# Supplementary Note: Single-Residue Edits in a Nanobody Modeled Against a DUF317 Domain Protein

## Target, site and starting design

The target was a DUF317 domain-containing protein from *Streptomyces*, and the sequence used may be one domain of it. DUF stands for "domain of unknown function". The binder was a nanobody, a single antibody domain that contacts its target mainly through three loops, CDR1, CDR2 and CDR3. Both the structures and the effects on binding described here were computed, and none has been tested by experiment.

Target sequence: MSTMTAQMSSDGGPWRLYVVLYGETEWPTFRWELPGPVPTGAERRAVLDLLGYEVAPGAAWSWSEDSRDPDDDATATILIAAVGVRPISEGR

Starting nanobody sequence: EVQLVESGGGVVQPGGSLRLSCVASRITSTLFGVAWYRQTPGNQRDWLATILENGNAGYADSVKGRFTVSRDNAKNTVYLQMNSLRPEDTALYYCRDSVNGYWGQGTLVTVSS

Folding the sequences together gives this model.
Amino acid sequence: MSTMTAQMSSDGGPWRLYVVLYGETEWPTFRWELPGPVPTGAERRAVLDLLGYEVAPGAAWSWSEDSRDPDDDATATILIAAVGVRPISEGR
Amino acid sequence: EVQLVESGGGVVQPGGSLRLSCVASRITSTLFGVAWYRQTPGNQRDWLATILENGNAGYADSVKGRFTVSRDNAKNTVYLQMNSLRPEDTALYYCRDSVNGYWGQGTLVTVSS
Repeated sequence: MSTMTAQMSSDGGPWRLYVVLYGETEWPTFRWELPGPVPTGAERRAVLDLLGYEVAPGAAWSWSEDSRDPDDDATATILIAAVGVRPISEGR
Repeated sequence: EVQLVESGGGVVQPGGSLRLSCVASRITSTLFGVAWYRQTPGNQRDWLATILENGNAGYADSVKGRFTVSRDNAKNTVYLQMNSLRPEDTALYYCRDSVNGYWGQGTLVTVSS
């Protein structure tokens, strides 16, 4: 079964969560309207479900961070989370 | 509205190399997922490569091994390094922000002797 990647990221503004579909012009995406705390695990699962996806068995979120300008740590922090996902299948 | 600006196109001989750049029109805009496409007259845009903000990348089979996508977060710029260019690589090259859906205006690459 194919596993895809979902990413969730913020640069200090609102969070966005998207499913990476290499080669596609349109990616399933959800954008929070306001800046806020890191979305909870439950919120992330609910958004993935809305997009038609679920966290793949055994997958865990991995995090990375950087400054917007990596040579200037006073610039905005960019946070990126990634997880393996798969489409929700209705009946097989 | 954020726009993407491609640059680096030009005329090059077969076997040559070019590096294209894609930068957001506003320096404060983060490029999360950037894809490169190309288009010849009368045809659909062909996907070439995509790079994510964490550096992970994917490539179309037609360019794998010849083209490399990379990013420089300090400059908020994504690059497409094109090597071993052939006349059939002649096209208008576009970048696209796959997360926000923005397209650039395109930069022309001509490969001819």

Residues are numbered sequentially along each chain, not by an antibody numbering scheme.

The modeled site combined β-strand residues of the target with a loop running from V20 to W27. The strands offered polar side chains (Q7, S9, Y18), the basic residues R16 and R31, and the hydrophobic I80. The loop offered the large aromatic W27, exposed backbone around E24 and T25, and the acidic E26.

In the starting model, CDR1 of the nanobody lay near target residues S9, D11, R16 and R68. CDR2 reached both the strands and the loop: T50 and L52 rested on W27, while E53 and N54 made hydrogen bonds to the strands. In CDR3, R96 paired with E26, S98 touched W27, and V99 bonded to R31 through its backbone. The framework residues Y37, W47 and W103 added contacts along the target's loop.

Each variant below carried one edit and was compared with the parent, meaning the best design up to that point.

## S to Q at position 98

Replacing S with Q at position 98, in CDR3, gave a better predicted binder, and this variant became the parent. S98 had only rested against the target's W27. The longer Q98 kept that contact and added a side-chain hydrogen bond to the backbone of E24, although neighboring V99 lost its own contact with W27. The likely benefit was reach: an uncharged amide long enough to satisfy exposed backbone that serine had left alone.

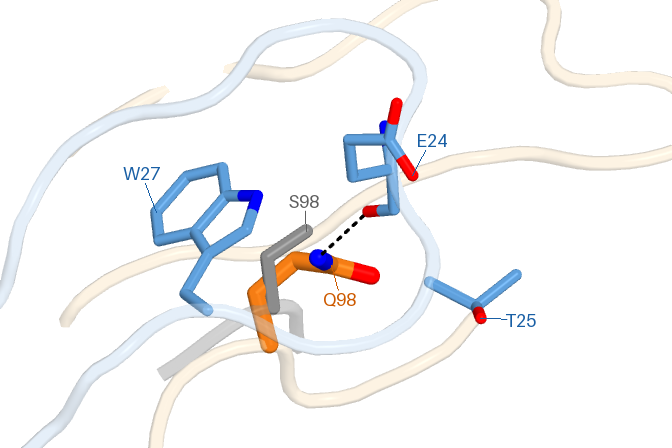
Close-up of S to Q at position 98, with the old side chain in gray, the new one in orange and target residues E24, T25 and W27 in blue. Here and below, any dashes link polar atoms that lie close in one sampled model; the discussion ignores those that don't recur across predictions.

## R to K at position 96

Changing R to K at position 96, in CDR3, left predicted binding about the same, so the parent stayed as it was. R96 bonded to the backbone of the target's T25, lay against that residue and formed a salt bridge with E26. K96 kept both T25 contacts but not the salt bridge. Lysine is also positively charged, so its general attraction to the acidic E26 may have softened the loss.

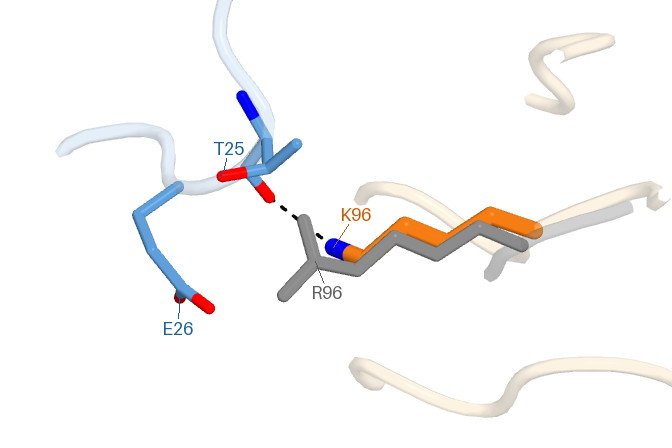
Close-up of R to K at position 96, with target residues T25 and E26.

## V to T at position 99

The edit from V to T at position 99, in CDR3, produced a variant level with the parent, which was retained. V99 touched the target's Y18 with its side chain and bonded to R31 through its backbone. T99 preserved the backbone bond but gave up the Y18 contact, while E53 of the binder gained contacts with S9 and Y18. Threonine is close to valine in size, which may be why the exchange cost so little.

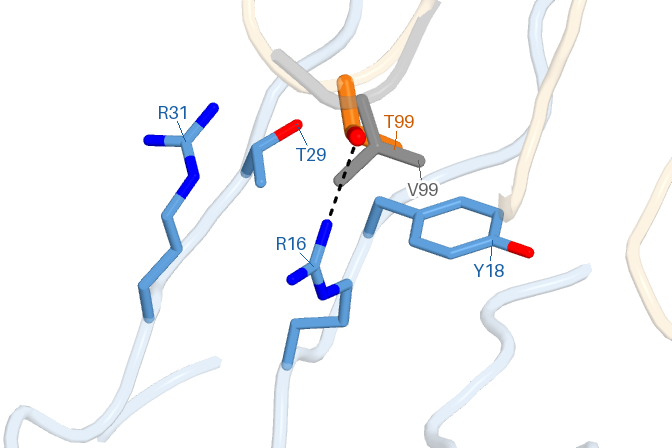
Close-up of V to T at position 99, with target residues R16, Y18, T29 and R31.

## L to Y at position 52

With Y in place of L at position 52, in CDR2, the variant was a far poorer predicted binder, and the parent was kept. L52 had rested on the target's V20 and W27, a compact hydrophobic side chain against two hydrophobic neighbors. For Y52 the modeling gave no placement that could be trusted, so its contacts cannot be described. A plausible reading is that the larger, partly polar tyrosine did not fit the space leucine had filled.

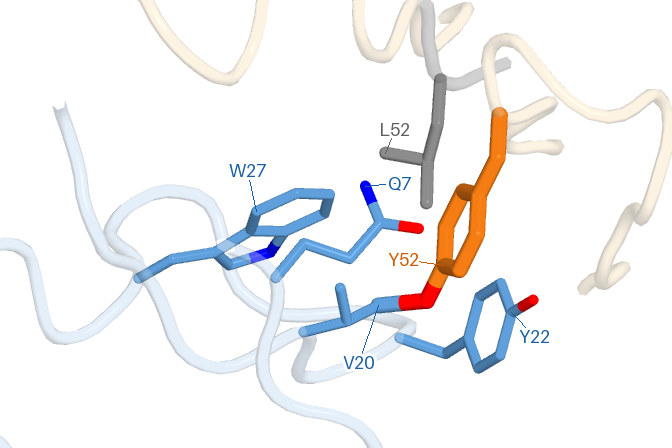
Close-up of L to Y at position 52, with target residues Q7, V20, Y22 and W27.

## N to H at position 54

Exchanging N for H at position 54, in CDR2, yielded a better predicted binder, which became the new parent. N54 had bonded to the target's Q7; H54 gave up that bond and lay against I80 instead. Other binder residues shifted too. F32 gained contacts with I78 and I80, and N100 gained a hydrogen bond to R16, while E53 lost its bonds to S9 and Y18 and A74 lost contact with D69. Histidine's ring probably suited I80 better than asparagine's small polar group, but the gain cannot be assigned to that contact alone.

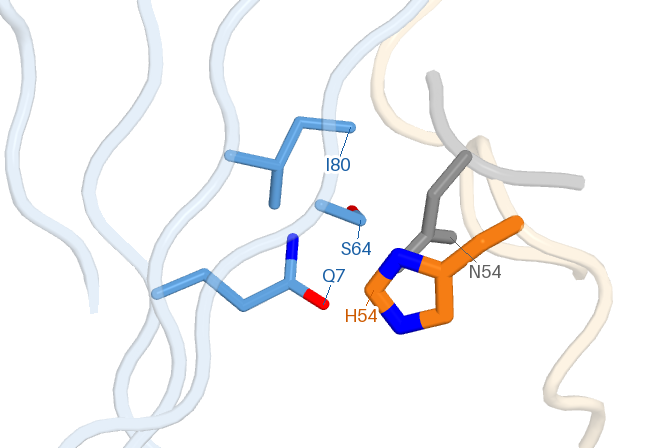
Close-up of N to H at position 54, with target residues Q7, S64 and I80.

## V to P at position 99

Putting P in place of V at position 99 made a poorer predicted binder, and the parent was unchanged. V99 now touched the target's R16 and Y18 and still bonded to R31 through its backbone. P99 held on to Y18 and the R31 bond, exchanged R16 for W27, and was accompanied by a new bond from Y37 to the backbone of E24. These contacts do not account for the decline. Proline's rigid ring may have strained the CDR3 loop.

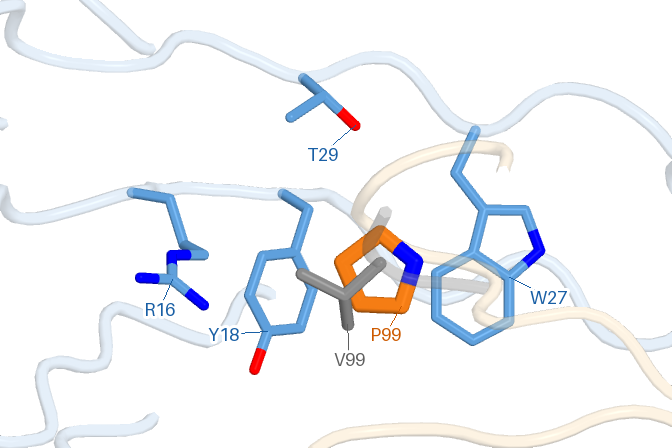
Close-up of V to P at position 99, with target residues R16, Y18, T29 and W27.

## N to Y at position 56

Moving from N to Y at position 56, toward the end of CDR2, made essentially no difference to predicted binding, so the parent remained in place. N56 made only marginal contact with the target's Y22, and Y56 did no better despite its larger aromatic side chain. Elsewhere, T30 lost a contact with I78. The position appears to sit at the rim of the interface, where added size finds little to rest against.

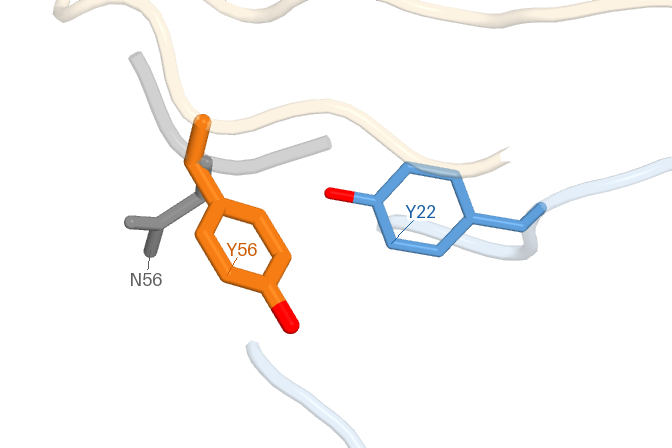
Close-up of N to Y at position 56, with target residue Y22.

## R to G at position 96

Substituting G for R at position 96 resulted in a far poorer predicted binder, and the parent was retained. G96 had no lasting contact with the target: the bond to the T25 backbone, the packing on T25 and the salt bridge with E26 all disappeared. E53 regained bonds to S9 and Y18, and V99 touched W27, but F32 lost I78 and I80. Glycine has no side chain to replace what arginine supplied, which is probably the main reason for the drop.

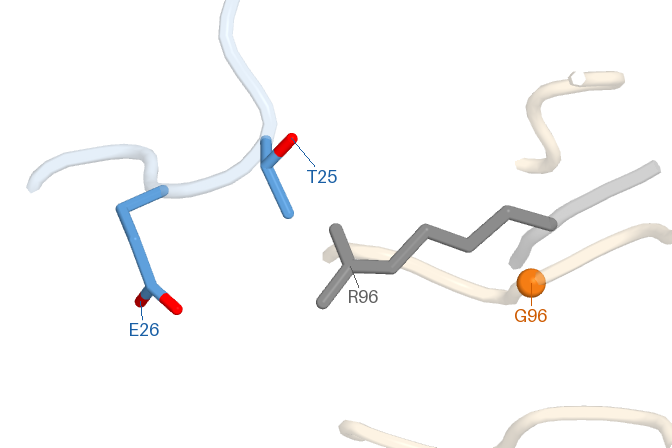
Close-up of R to G at position 96, with target residues T25 and E26.

## F to M at position 32

Replacing F with M at position 32, in CDR1, gave a poorer predicted binder, leaving the parent as it was. F32 had spread across the target's S9, S10, D11, I78 and I80. M32 kept only slight contact with S9 and Y18, while E53 regained a bond to Y18. Methionine is hydrophobic too, so hydrophobicity alone seems insufficient here; the broad aromatic ring probably covered this surface better than a flexible chain.

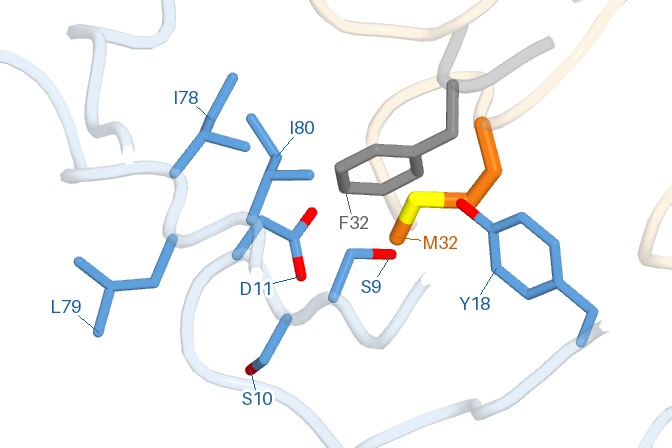
Close-up of F to M at position 32, with target residues S9, S10, D11, Y18, I78, L79 and I80.

## T to G at position 50

Cutting T back to G at position 50, in CDR2, gave a far poorer predicted binder, and the parent stood. T50 had bonded to the backbone of the target's Y22 and rested on both Y22 and W27. G50 retained only a trace of contact with Y22. Bonds appeared from Y37 to the E24 backbone and from E53 to S9 and Y18, while T30 lost I78 and F32 lost both I78 and I80. The missing side chain likely left a gap beside the target's aromatic residues.

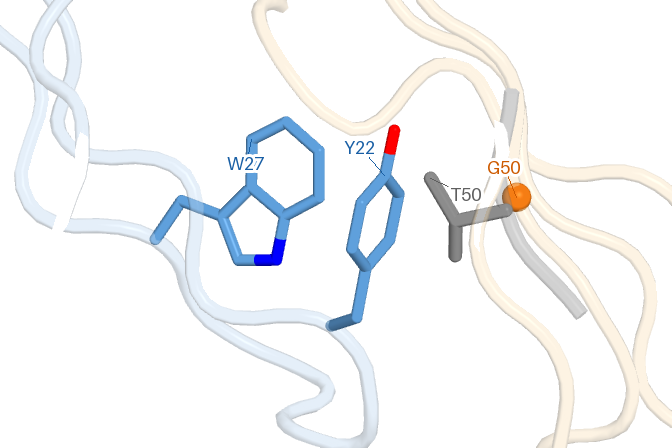
Close-up of T to G at position 50, with target residues Y22 and W27.

## T to W at position 50

Enlarging T to W at position 50 also made a poorer predicted binder, so the parent was not replaced. W50 lay against the target's V20, Y22 and W27, more residues than T50 had touched, but it lost the bond to the Y22 backbone. L52 gained contacts with Q7 and Y18 and E53 a bond to S9, whereas F32 lost D11, I78 and I80. Tryptophan's bulk may have disturbed the surrounding fit more than its own packing repaid.

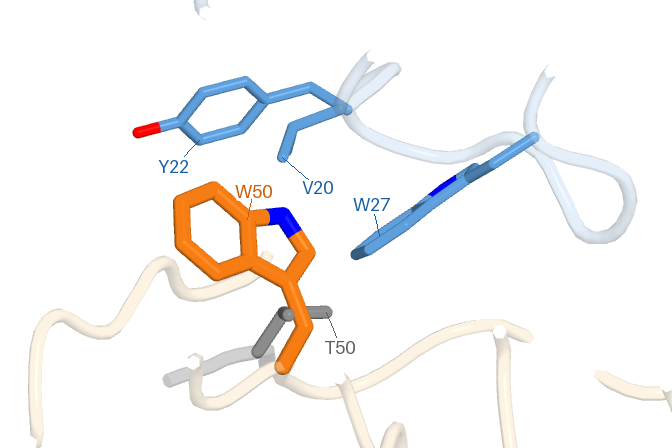
Close-up of T to W at position 50, with target residues V20, Y22 and W27.

## T to Y at position 50

The variant with Y instead of T at position 50 was likewise a poorer predicted binder, and the parent carried on. Y50 rested on the target's V20 and W27 but lost both its contact with Y22 and its bond to that residue's backbone. L52 again gained Q7 and Y18, and E53 a bond to S9, while F32 lost S9, D11 and I78. As with tryptophan, size is the probable difficulty, and tyrosine's hydroxyl did not restore the lost bond.

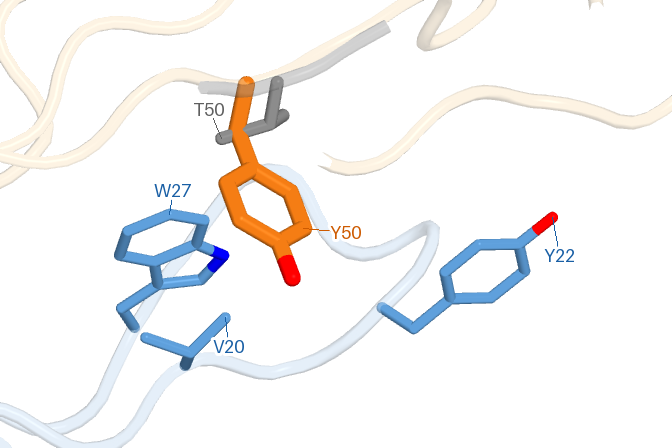
Close-up of T to Y at position 50, with target residues V20, Y22 and W27.

## N to W at position 100

Introducing W for N at position 100, in CDR3, gave a poorer predicted binder; the parent was kept. N100 had bonded to the target's R16. W100 lay against R16 and R31 without that bond. E53 gained bonds to S9 and Y18, and A74 gained a backbone bond with R68, but T30 and F32 both lost contact with D11, and F32 also lost I78. A small polar side chain seems to have suited charged R16 better than a bulky, mostly hydrophobic one.

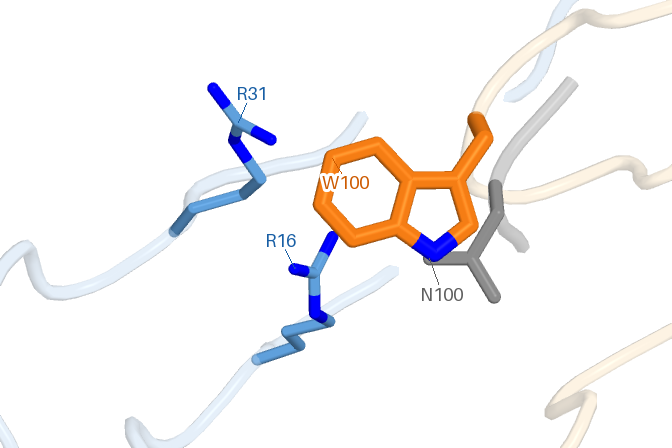
Close-up of N to W at position 100, with target residues R16 and R31.

## V to Y at position 99

Switching V to Y at position 99 led to a far poorer predicted binder, and the parent was left in place. Y99 looked well connected: its side chain bonded to the target's R16 and R31, and its backbone still bonded to R31. Yet it no longer touched Y18, and losses appeared around it, including the salt bridge between R96 and E26, the bond from N100 to R16 and the contact between T30 and D11. Tyrosine's extra size probably displaced its neighbors.

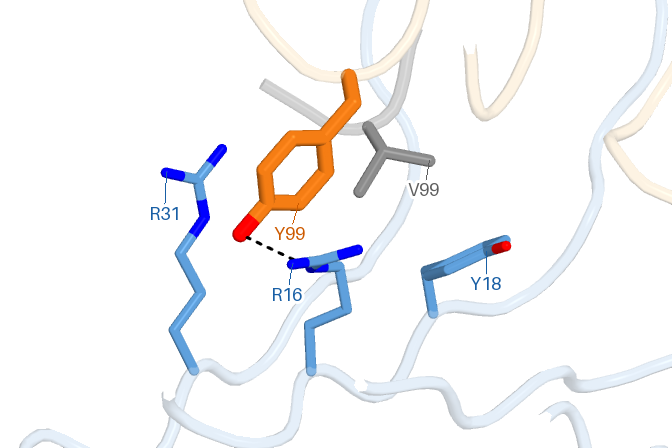
Close-up of V to Y at position 99, with target residues R16, Y18 and R31.

## Q to E at position 98

Turning Q into E at position 98 made for a poorer predicted binder, so Q98 remained in the parent. E98 still rested on the target's W27 but lost the bond to the backbone of E24. T30 and F32 also lost their contacts with D11. The two side chains are nearly the same size, which points to charge: a negative group was probably unwelcome beside the acidic E24.

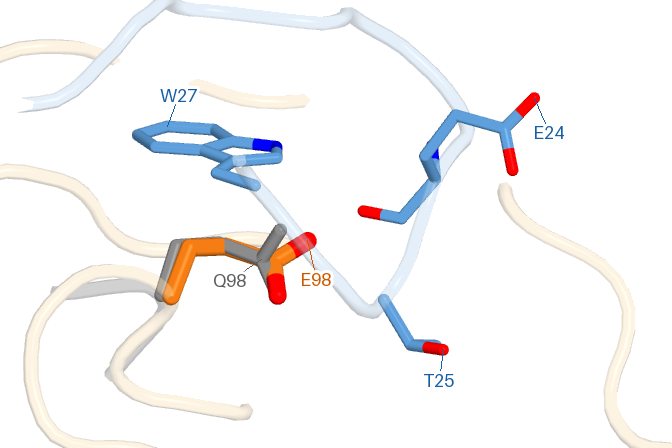
Close-up of Q to E at position 98, with target residues E24, T25 and W27.

## E to Y at position 53

Trading E for Y at position 53, in CDR2, gave a far better predicted binder, and this variant became the parent. E53 had touched the target's I80 while its negative charge sat close to that of D66. Y53 bonded to D66 and also lay against D66, I78 and I80; W103 gained a contact with T25. Tyrosine likely helped by removing the repulsion and adding an aromatic surface, though this edit cannot separate the two effects.

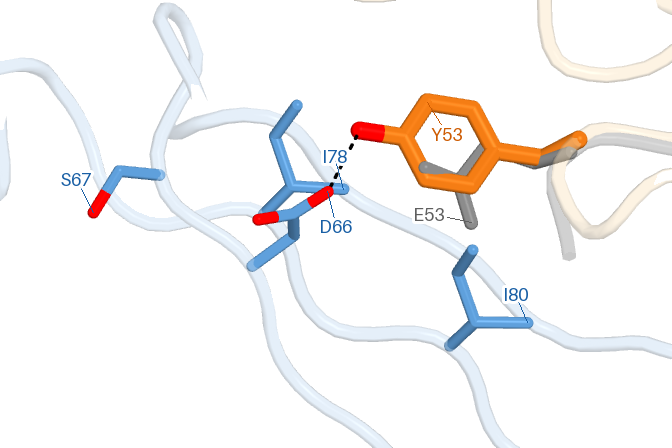
Close-up of E to Y at position 53, with target residues D66, S67, I78 and I80.

## I to A at position 27

Trimming I to A at position 27, in CDR1, had little effect on predicted binding, and the parent was unchanged. I27 had bonded to the target's R68 through its backbone, not its side chain. A27 kept only slight contact with R68, so even the loss of that bond carried no clear cost. The isoleucine side chain apparently contributed little to the interface.

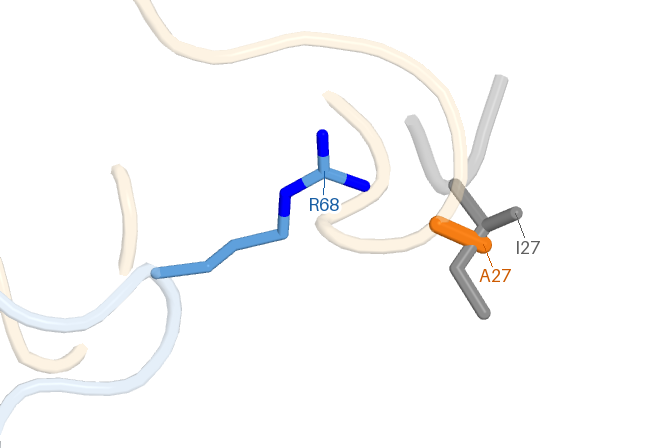
Close-up of I to A at position 27, with target residue R68.

## F to Y at position 32

Adding a hydroxyl by changing F to Y at position 32 yielded a variant on a par with the parent, which was kept. F32 had lain against the target's S9, S10, I78 and I80. Y32 kept S9 and I80 and bonded to the backbone of D11, while T30 lost its own backbone bond to D11. The new polar contact probably offset what was lost, with the aromatic ring still in place.

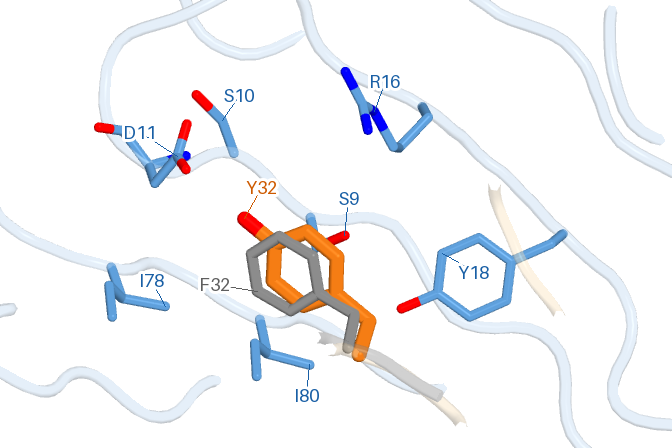
Close-up of F to Y at position 32, with target residues S9, S10, D11, R16, Y18, I78 and I80.

## The best design

The best design combined Q98, H54 and Y53, and it was a far better predicted binder than the starting nanobody.

Final nanobody sequence: EVQLVESGGGVVQPGGSLRLSCVASRITSTLFGVAWYRQTPGNQRDWLATILYHGNAGYADSVKGRFTVSRDNAKNTVYLQMNSLRPEDTALYYCRDQVNGYWGQGTLVTVSS

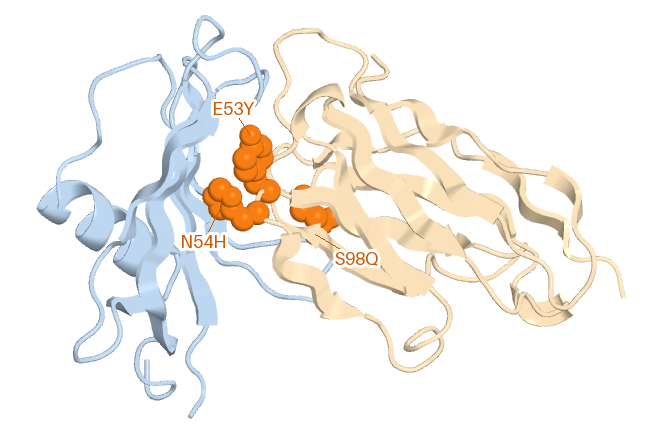
The whole final complex, with the target in pale blue, the binder in pale orange and the side chains at positions 53, 54 and 98 shown as orange spheres.

## What this target wants from a binder

The predictions favor a CDR2 that sets hydrophobic and aromatic groups against the target without crowding it. At position 53, tyrosine suited the patch formed by D66, I78 and I80, whereas glutamate brought a like charge close to D66. Histidine was favored over asparagine at position 54, where the final model showed it touching I80 and bonding to S64, but contacts elsewhere shifted with that edit and the cause remains uncertain. Position 50 favored threonine: glycine was too little, and tryptophan and tyrosine were apparently too much. Leucine was preferred to tyrosine at position 52, facing V20 and W27.

In CDR3, position 96 needed a side chain that could reach T25. Arginine and lysine performed alike, so the salt bridge with E26 did not appear essential, but glycine was strongly disfavored. Position 98 favored a long, neutral, polar side chain, with glutamine ahead of both serine and glutamate. Position 99 accepted valine or threonine but neither proline nor tyrosine, even though tyrosine formed extra bonds. At position 100, asparagine was preferred to tryptophan beside R16.

In CDR1, position 32 called for an aromatic ring: phenylalanine and tyrosine were equivalent, and methionine was poorer. Positions 27 and 56 tolerated the single changes tried and offered little leverage.

Overall, the predictions advise against placing negative charge near E24 or D66, forcing bulk into positions 50 or 99, or removing the side chains at 50 and 96. They also caution against judging an edit by its new contacts alone, since several variants gained contacts and were still poorer predicted binders.